A glutamine, set among the leucines of a target helix, lay at the middle of the site. The target was a bacterial PIN domain-containing protein, and the starting binder was an 89-residue minibinder that faced it mainly with its first and third helices.

Target sequence: MTMKVYLDNCCYNRPYDDQNYLSISLETQAKLLVQLLIKEKHLELASSFILDYENSCNPYMDRKTAIKNFLNDNVSDYVCSEKSEEVITKAEIVMATGVKMKDSCHIVCAEMMKCDYLLSTDKGMLKYKSDTLKLLNPIEFIDLLNGGNKNDD

Starting binder sequence: MSKLIKISIRSFASVLASLYKLQKLLETGDPEEASRIIEPMLDYLEGQIKELEDAAKKHPKKRSVWEQLARLYRSPYRILKNLLPRRER

In silico complex, binder last:
Amino acid sequence: MTMKVYLDNCCYNRPYDDQNYLSISLETQAKLLVQLLIKEKHLELASSFILDYENSCNPYMDRKTAIKNFLNDNVSDYVCSEKSEEVITKAEIVMATGVKMKDSCHIVCAEMMKCDYLLSTDKGMLKYKSDTLKLLNPIEFIDLLNGGNKNDD
Amino acid sequence: MSKLIKISIRSFASVLASLYKLQKLLETGDPEEASRIIEPMLDYLEGQIKELEDAAKKHPKKRSVWEQLARLYRSPYRILKNLLPRRER
């Protein structure tokens, strides 16, 4: 069964953050590995009108275009803007736990699509506990795929 | 996905997870202890980059995958190299 993953905007933009910090560089490489697995169809990719809107606001044309092309080429499940009222209503419930509005919308979209994982580098967002969605840093995610190096076949 | 590509992906994931666990030691710990961890990792990463670049030449059907894997290794390599003590001028 193919796992379905949703990456938030900060995860997509991690390669453009200061790579002189080891944690940022490692998170970048983990996220790029996830993108490779998606391109090779070992993971199913989900996205949303929220993510598309955030990317459209990116002032750096090269970054905006690279992310847009990856999404267009690989997305297989999508929450469209026609669902915006449902997303916002559900996001208010997530916000009550302390998650910011934009992040809450991502979580709701991922839950609506029944994603297995939401990948993010935002520590505040990663504290949210969902019944159905696992929120992970991309490093934690690839470590999980590798079986934590304990039961390697 | 070929068996060889799967092995390379598992190896890369293991390296990243190990470095992430050790990042505080590598950035802020004793320089001699950090160097003892970093130097073998640089040797390993350099060898892996070379193997992946060679695989890209050898297997043109999946060249893009091999090249992307090699690129994934280069950023941690540069960062770890910069953590080693520099020579004095």

All structures and outcomes here were computed from models of the interface, not measured. Each mutant was made from, and compared with, the best design so far, called the working design.

## Mutant 1: Gln68Lys

Binder Gln68, in helix 3, rested against target Leu36. Placed in the working design, Gln68Lys appeared strongly unfavorable to predicted binding. The mutant could not be positioned reliably on the target. Its new positive charge may have been unwelcome near target Leu36 and Lys39.

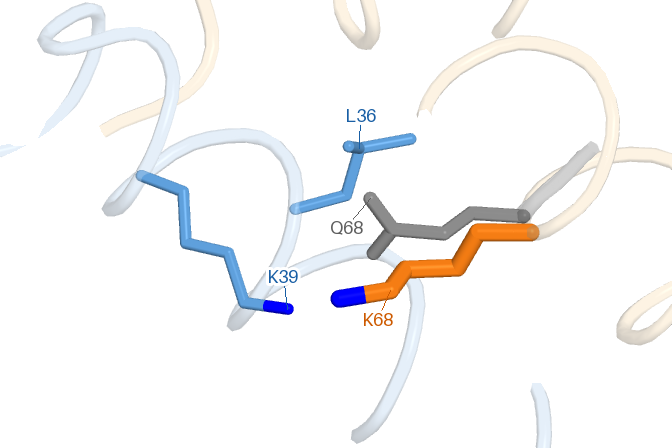
Gln68Lys overlaid on the earlier pose, with the old side chain gray, the new one orange, and target Leu36 and Lys39 blue. Dashes in these pictures mark polar contacts in a single prediction; the text follows the consensus of the predictions, so the two can differ.

## Mutant 2: Ile9Met

Binder Ile9, in helix 1, touched target Leu33. With the working design as the baseline, Ile9Met lowered predicted affinity. No dependable pose emerged. Methionine is also hydrophobic, so the compact, branched shape of isoleucine may have mattered.

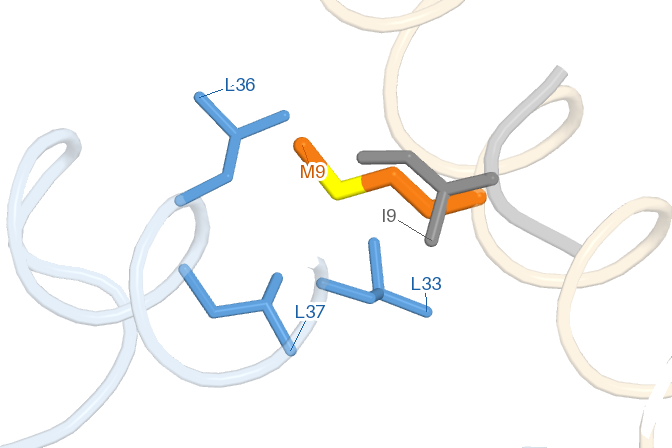
Ile9Met with target Leu33, Leu36 and Leu37.

## Mutant 3: Ser64His

Binder Ser64, in helix 3, had no lasting contact with the target. What Ser64His did to modelled binding was improve it, and the change was kept. The histidine hydrogen-bonded to target Glu40, probably spanning a gap too wide for serine.

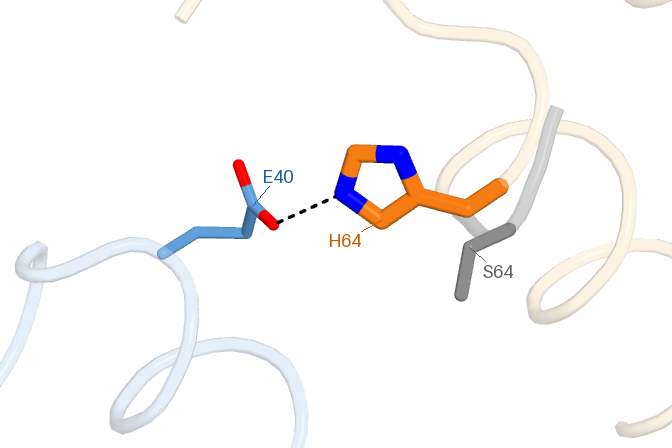
Ser64His with target Glu40.

## Mutant 4: Gln23Asp

Binder Gln23, in helix 1, lay against target Leu22. Gln23Asp seemed highly unfavorable to computed binding, and the mutant's placement was uncertain. A short, charged aspartate was plausibly a poor neighbor for leucine, since a carboxylate is costly to shield from water.

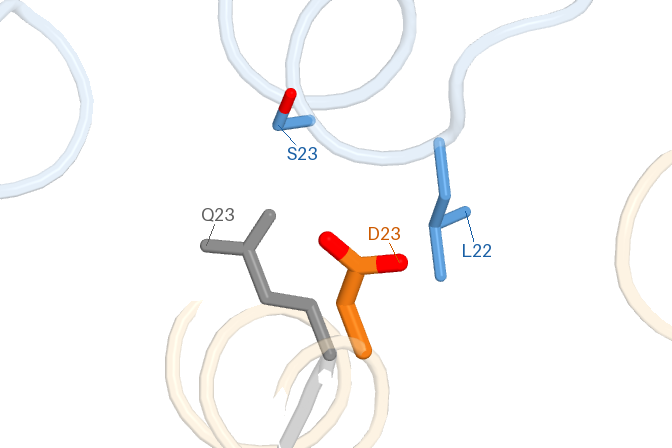
Gln23Asp with target Leu22 and Ser23.

## Mutant 5: Leu16Phe

Binder Leu16, in helix 1, nestled among target Gln29, Ala30, Ile139 and Ile142. Against the working design, Leu16Phe sharply lowered predicted affinity. The phenylalanine met target Leu26 instead, and binder Phe12 reached target Ala30. Binder Leu26 and Glu27 came away from target Leu22, and binder Ser75 lost a hydrogen bond to target Gln29. The ring was probably too bulky for the pocket and shifted the helix.

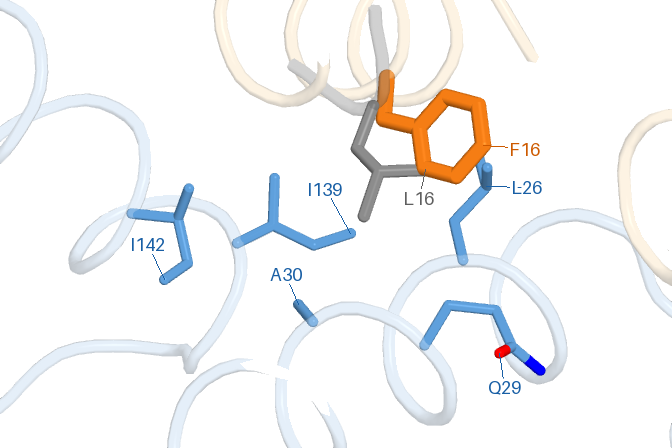
Leu16Phe with target Leu26, Gln29, Ala30, Ile139 and Ile142.

## Mutant 6: Leu72Met

Binder Leu72, in helix 3, contacted target Leu32 and Leu33. The predicted effect of Leu72Met was to improve binding, and it joined the working design. Methionine retained both leucines and added target Gln29, while binder Ile79 gained contact with target Leu22. A longer, flexible chain apparently followed this surface more closely.

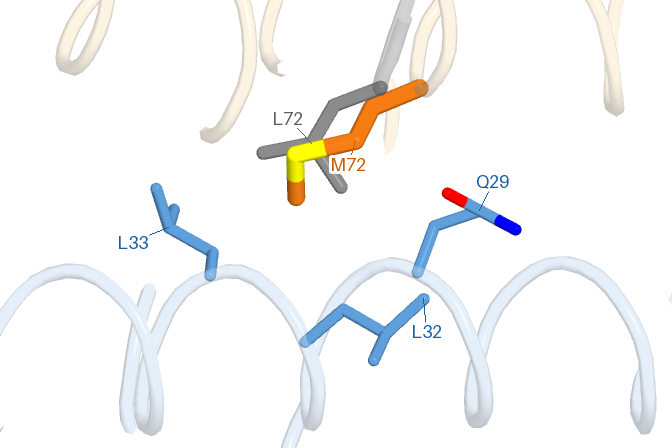
Leu72Met with target Gln29, Leu32 and Leu33.

## Mutant 7: Ala17Val

Binder Ala17, in helix 1, sat against target Asp143. In the working design, Ala17Val looked favorable to predicted binding and was carried forward. Valine touched target Ile142 as well as Asp143, likely burying more nonpolar surface. Elsewhere, binder Gln23 picked up target Leu22, and binder Gln68 left target Leu36.

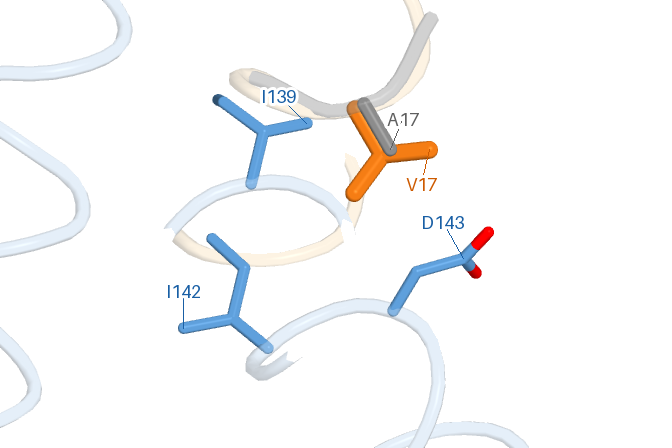
Ala17Val with target Ile139, Ile142 and Asp143.

## Mutant 8: Glu67Leu

Binder Glu67, in helix 3, made no consistent target contact. Glu67Leu kept computed affinity near baseline and was set aside. The leucine found no partner either, suggesting that this position lay outside the interface.

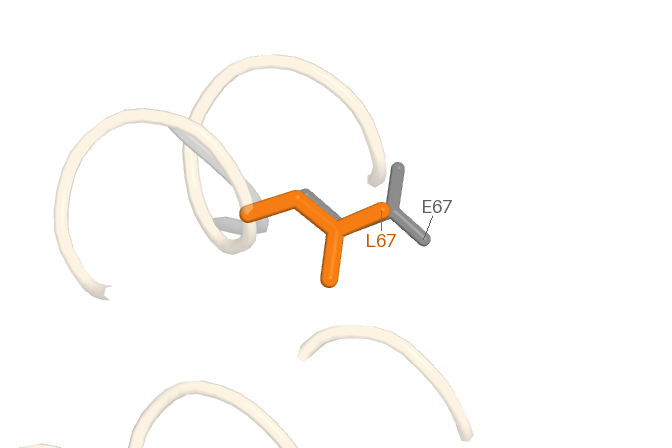
Glu67Leu, with no target residue near enough to show.

## Mutant 9: Met1Leu

Binder Met1, in the N-terminal loop, leaned on target Glu40 and His42. Met1Leu did essentially nothing to modelled binding and was not kept. Leucine held both contacts, and its backbone hydrogen-bonded to His42. Binder Gln68 regained target Leu36, while binder Ile9 lost target Leu37. Such exchanges may have canceled out.

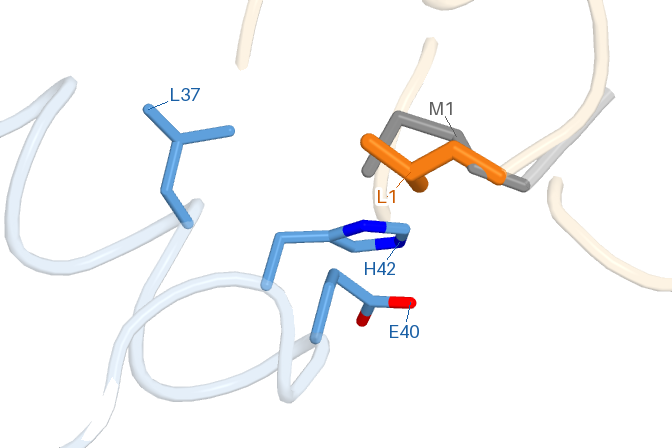
Met1Leu with target Leu37, Glu40 and His42.

## Mutant 10: Lys3Phe

Binder Lys3, early in helix 1, formed a salt bridge with target Asp153. Lys3Phe seemed inconsequential for predicted binding, so the working design stood. Phenylalanine had no stable partner; again binder Gln68 gained target Leu36 and binder Ile9 lost target Leu37. A salt bridge to the target's last residue, presumably mobile and exposed, may have been worth little.

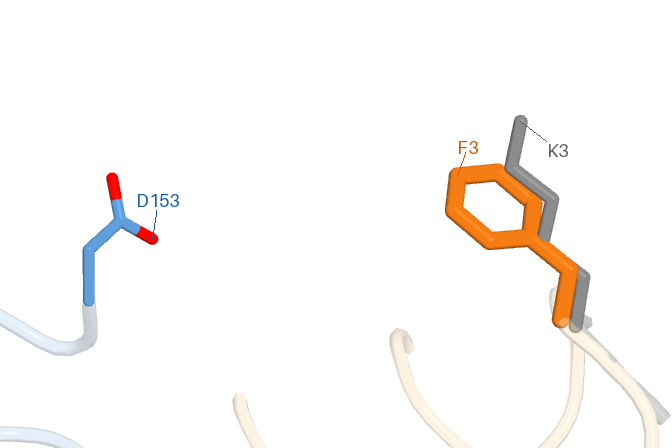
Lys3Phe with target Asp153.

## Mutant 11: Val65Arg

Binder Val65, in helix 3, fitted against target Leu36 and Glu40. Relative to the working design, Val65Arg greatly lowered expected affinity. Despite its opposite charge, the arginine only grazed Glu40, which lost its salt bridge with binder Lys62 and its hydrogen bond with binder His64. Target Leu36 traded binder Leu69 for Met72. The long side chain probably crowded a spot suited to something small and nonpolar.

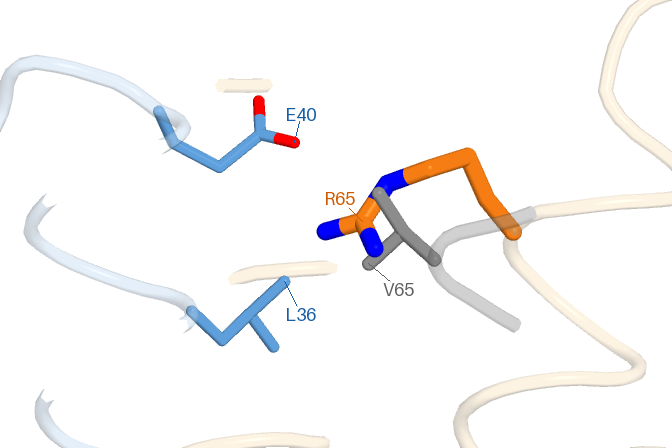
Val65Arg with target Leu36 and Glu40.

## Mutant 12: Val15Thr

Binder Val15, in helix 1, did not regularly touch the target. What Val15Thr did to computed binding was improve it, and the change was adopted. Threonine also stayed clear of the target. Binder Met72 picked up target Gln29, while binder Ile9 and Gln23 lost target Leu37 and Leu22, respectively. These contacts did not explain the gain.

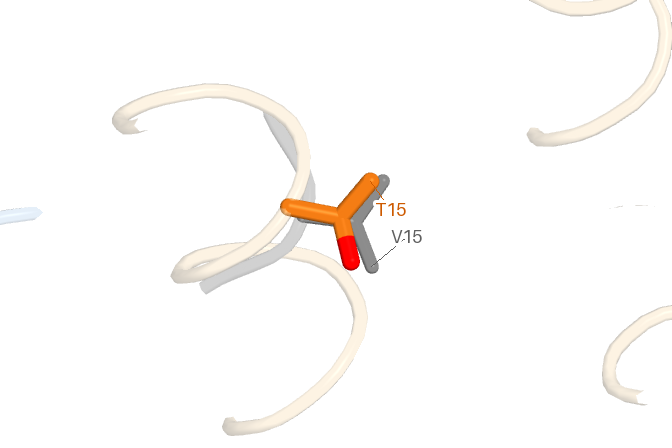
Val15Thr, with no target residue close enough to draw.

## Mutant 13: Ser14Asn

Binder Ser14, in helix 1, just brushed target Asn146. Ser14Asn appeared to make little difference to predicted binding and was dropped. The asparagine did hydrogen-bond to Asn146, but at the rim such a bond may merely have replaced bonds to water.

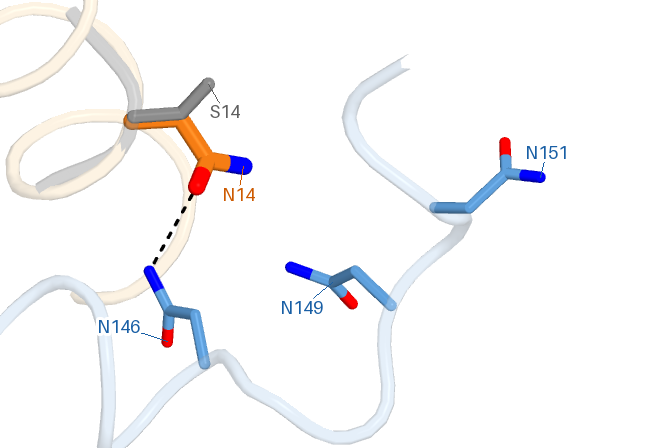
Ser14Asn with target Asn146, Asn149 and Asn151.

## Mutant 14: Leu16Tyr

Binder Leu16 now contacted target Gln29, Ala30 and Ile142. With the working design as the baseline, Leu16Tyr cut predicted affinity steeply. The model settled on no trustworthy pose. Together with the phenylalanine result, this suggested that the pocket lacked room for an aromatic ring.

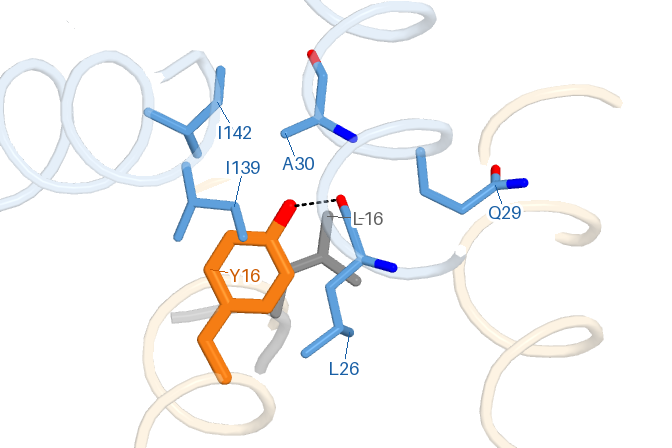
Leu16Tyr with target Leu26, Gln29, Ala30, Ile139 and Ile142.

## Mutant 15: Ile79Val

Binder Ile79, in helix 3, met target Leu22 and Ser25. The modelled effect of Ile79Val was better binding, and it entered the working design. Valine kept Leu22 and exchanged Ser25 for target Asn20, while binder Leu80 also reached Leu22. The smaller side chain may have let this end of the helix settle closer.

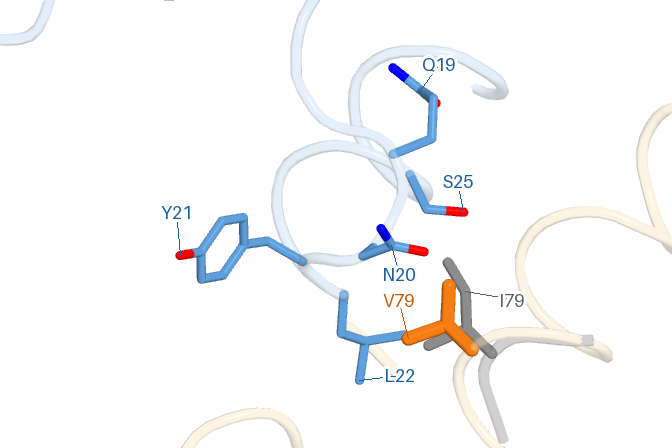
Ile79Val with target Gln19, Asn20, Tyr21, Leu22 and Ser25.

## Mutant 16: Ser75Ala

Binder Ser75, in helix 3, hydrogen-bonded to target Ser25 and touched target Gln29. Ser75Ala seemed neutral for computed binding, and serine stayed. Alanine kept the Gln29 contact without the hydrogen bond, which therefore probably contributed little.

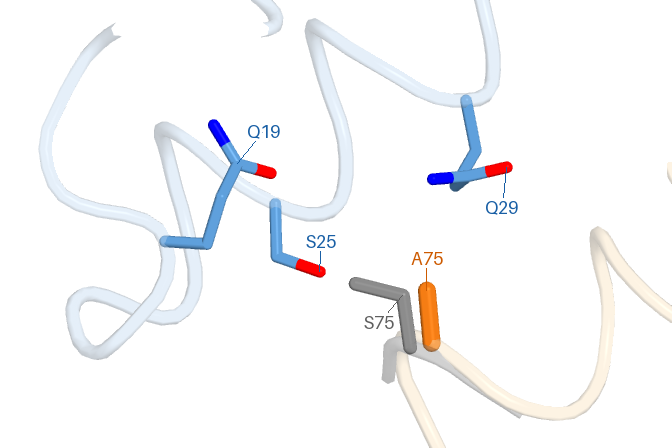
Ser75Ala with target Gln19, Ser25 and Gln29.

## The resulting design

The best design carried Val15Thr+Ala17Val+Ser64His+Leu72Met+Ile79Val. Its predicted binding was far better than that of the starting binder, and its interface was modelled with confidence.

Final binder sequence: MSKLIKISIRSFASTLVSLYKLQKLLETGDPEEASRIIEPMLDYLEGQIKELEDAAKKHPKKRHVWEQLARMYRSPYRVLKNLLPRRER

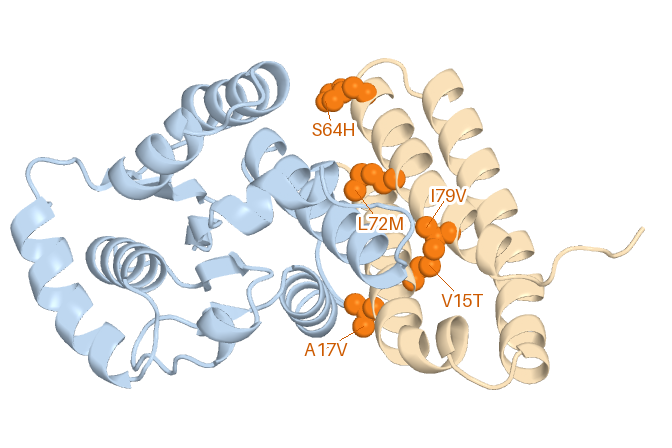
The final complex, with the target pale blue, the binder pale orange and the changed side chains as orange spheres.

## What this target wanted

The predictions favored closely fitted aliphatic side chains at the center. In binder helix 1, these were Ile9 against target Leu33, Leu16 among target Gln29, Ala30 and Ile142, and Val17 against target Ile142 and Asp143. Binder Phe12 and Tyr20 also made central contacts but were never varied. In helix 3, the models preferred flexible Met72 across target Gln29, Leu32 and Leu33, small Val65 by target Leu36, and compact Val79 by target Leu22.

Among polar contacts, the predictions favored binder His64 joining Lys62 at target Glu40, whereas the bonds made at binder positions 1, 3, 14 and 75 mattered little. Threonine was preferred at binder position 15, for unclear reasons. The models argued against aromatic rings at binder position 16, methionine at 9, and charges beside the target's leucines: aspartate at 23, arginine at 65 and lysine at 68.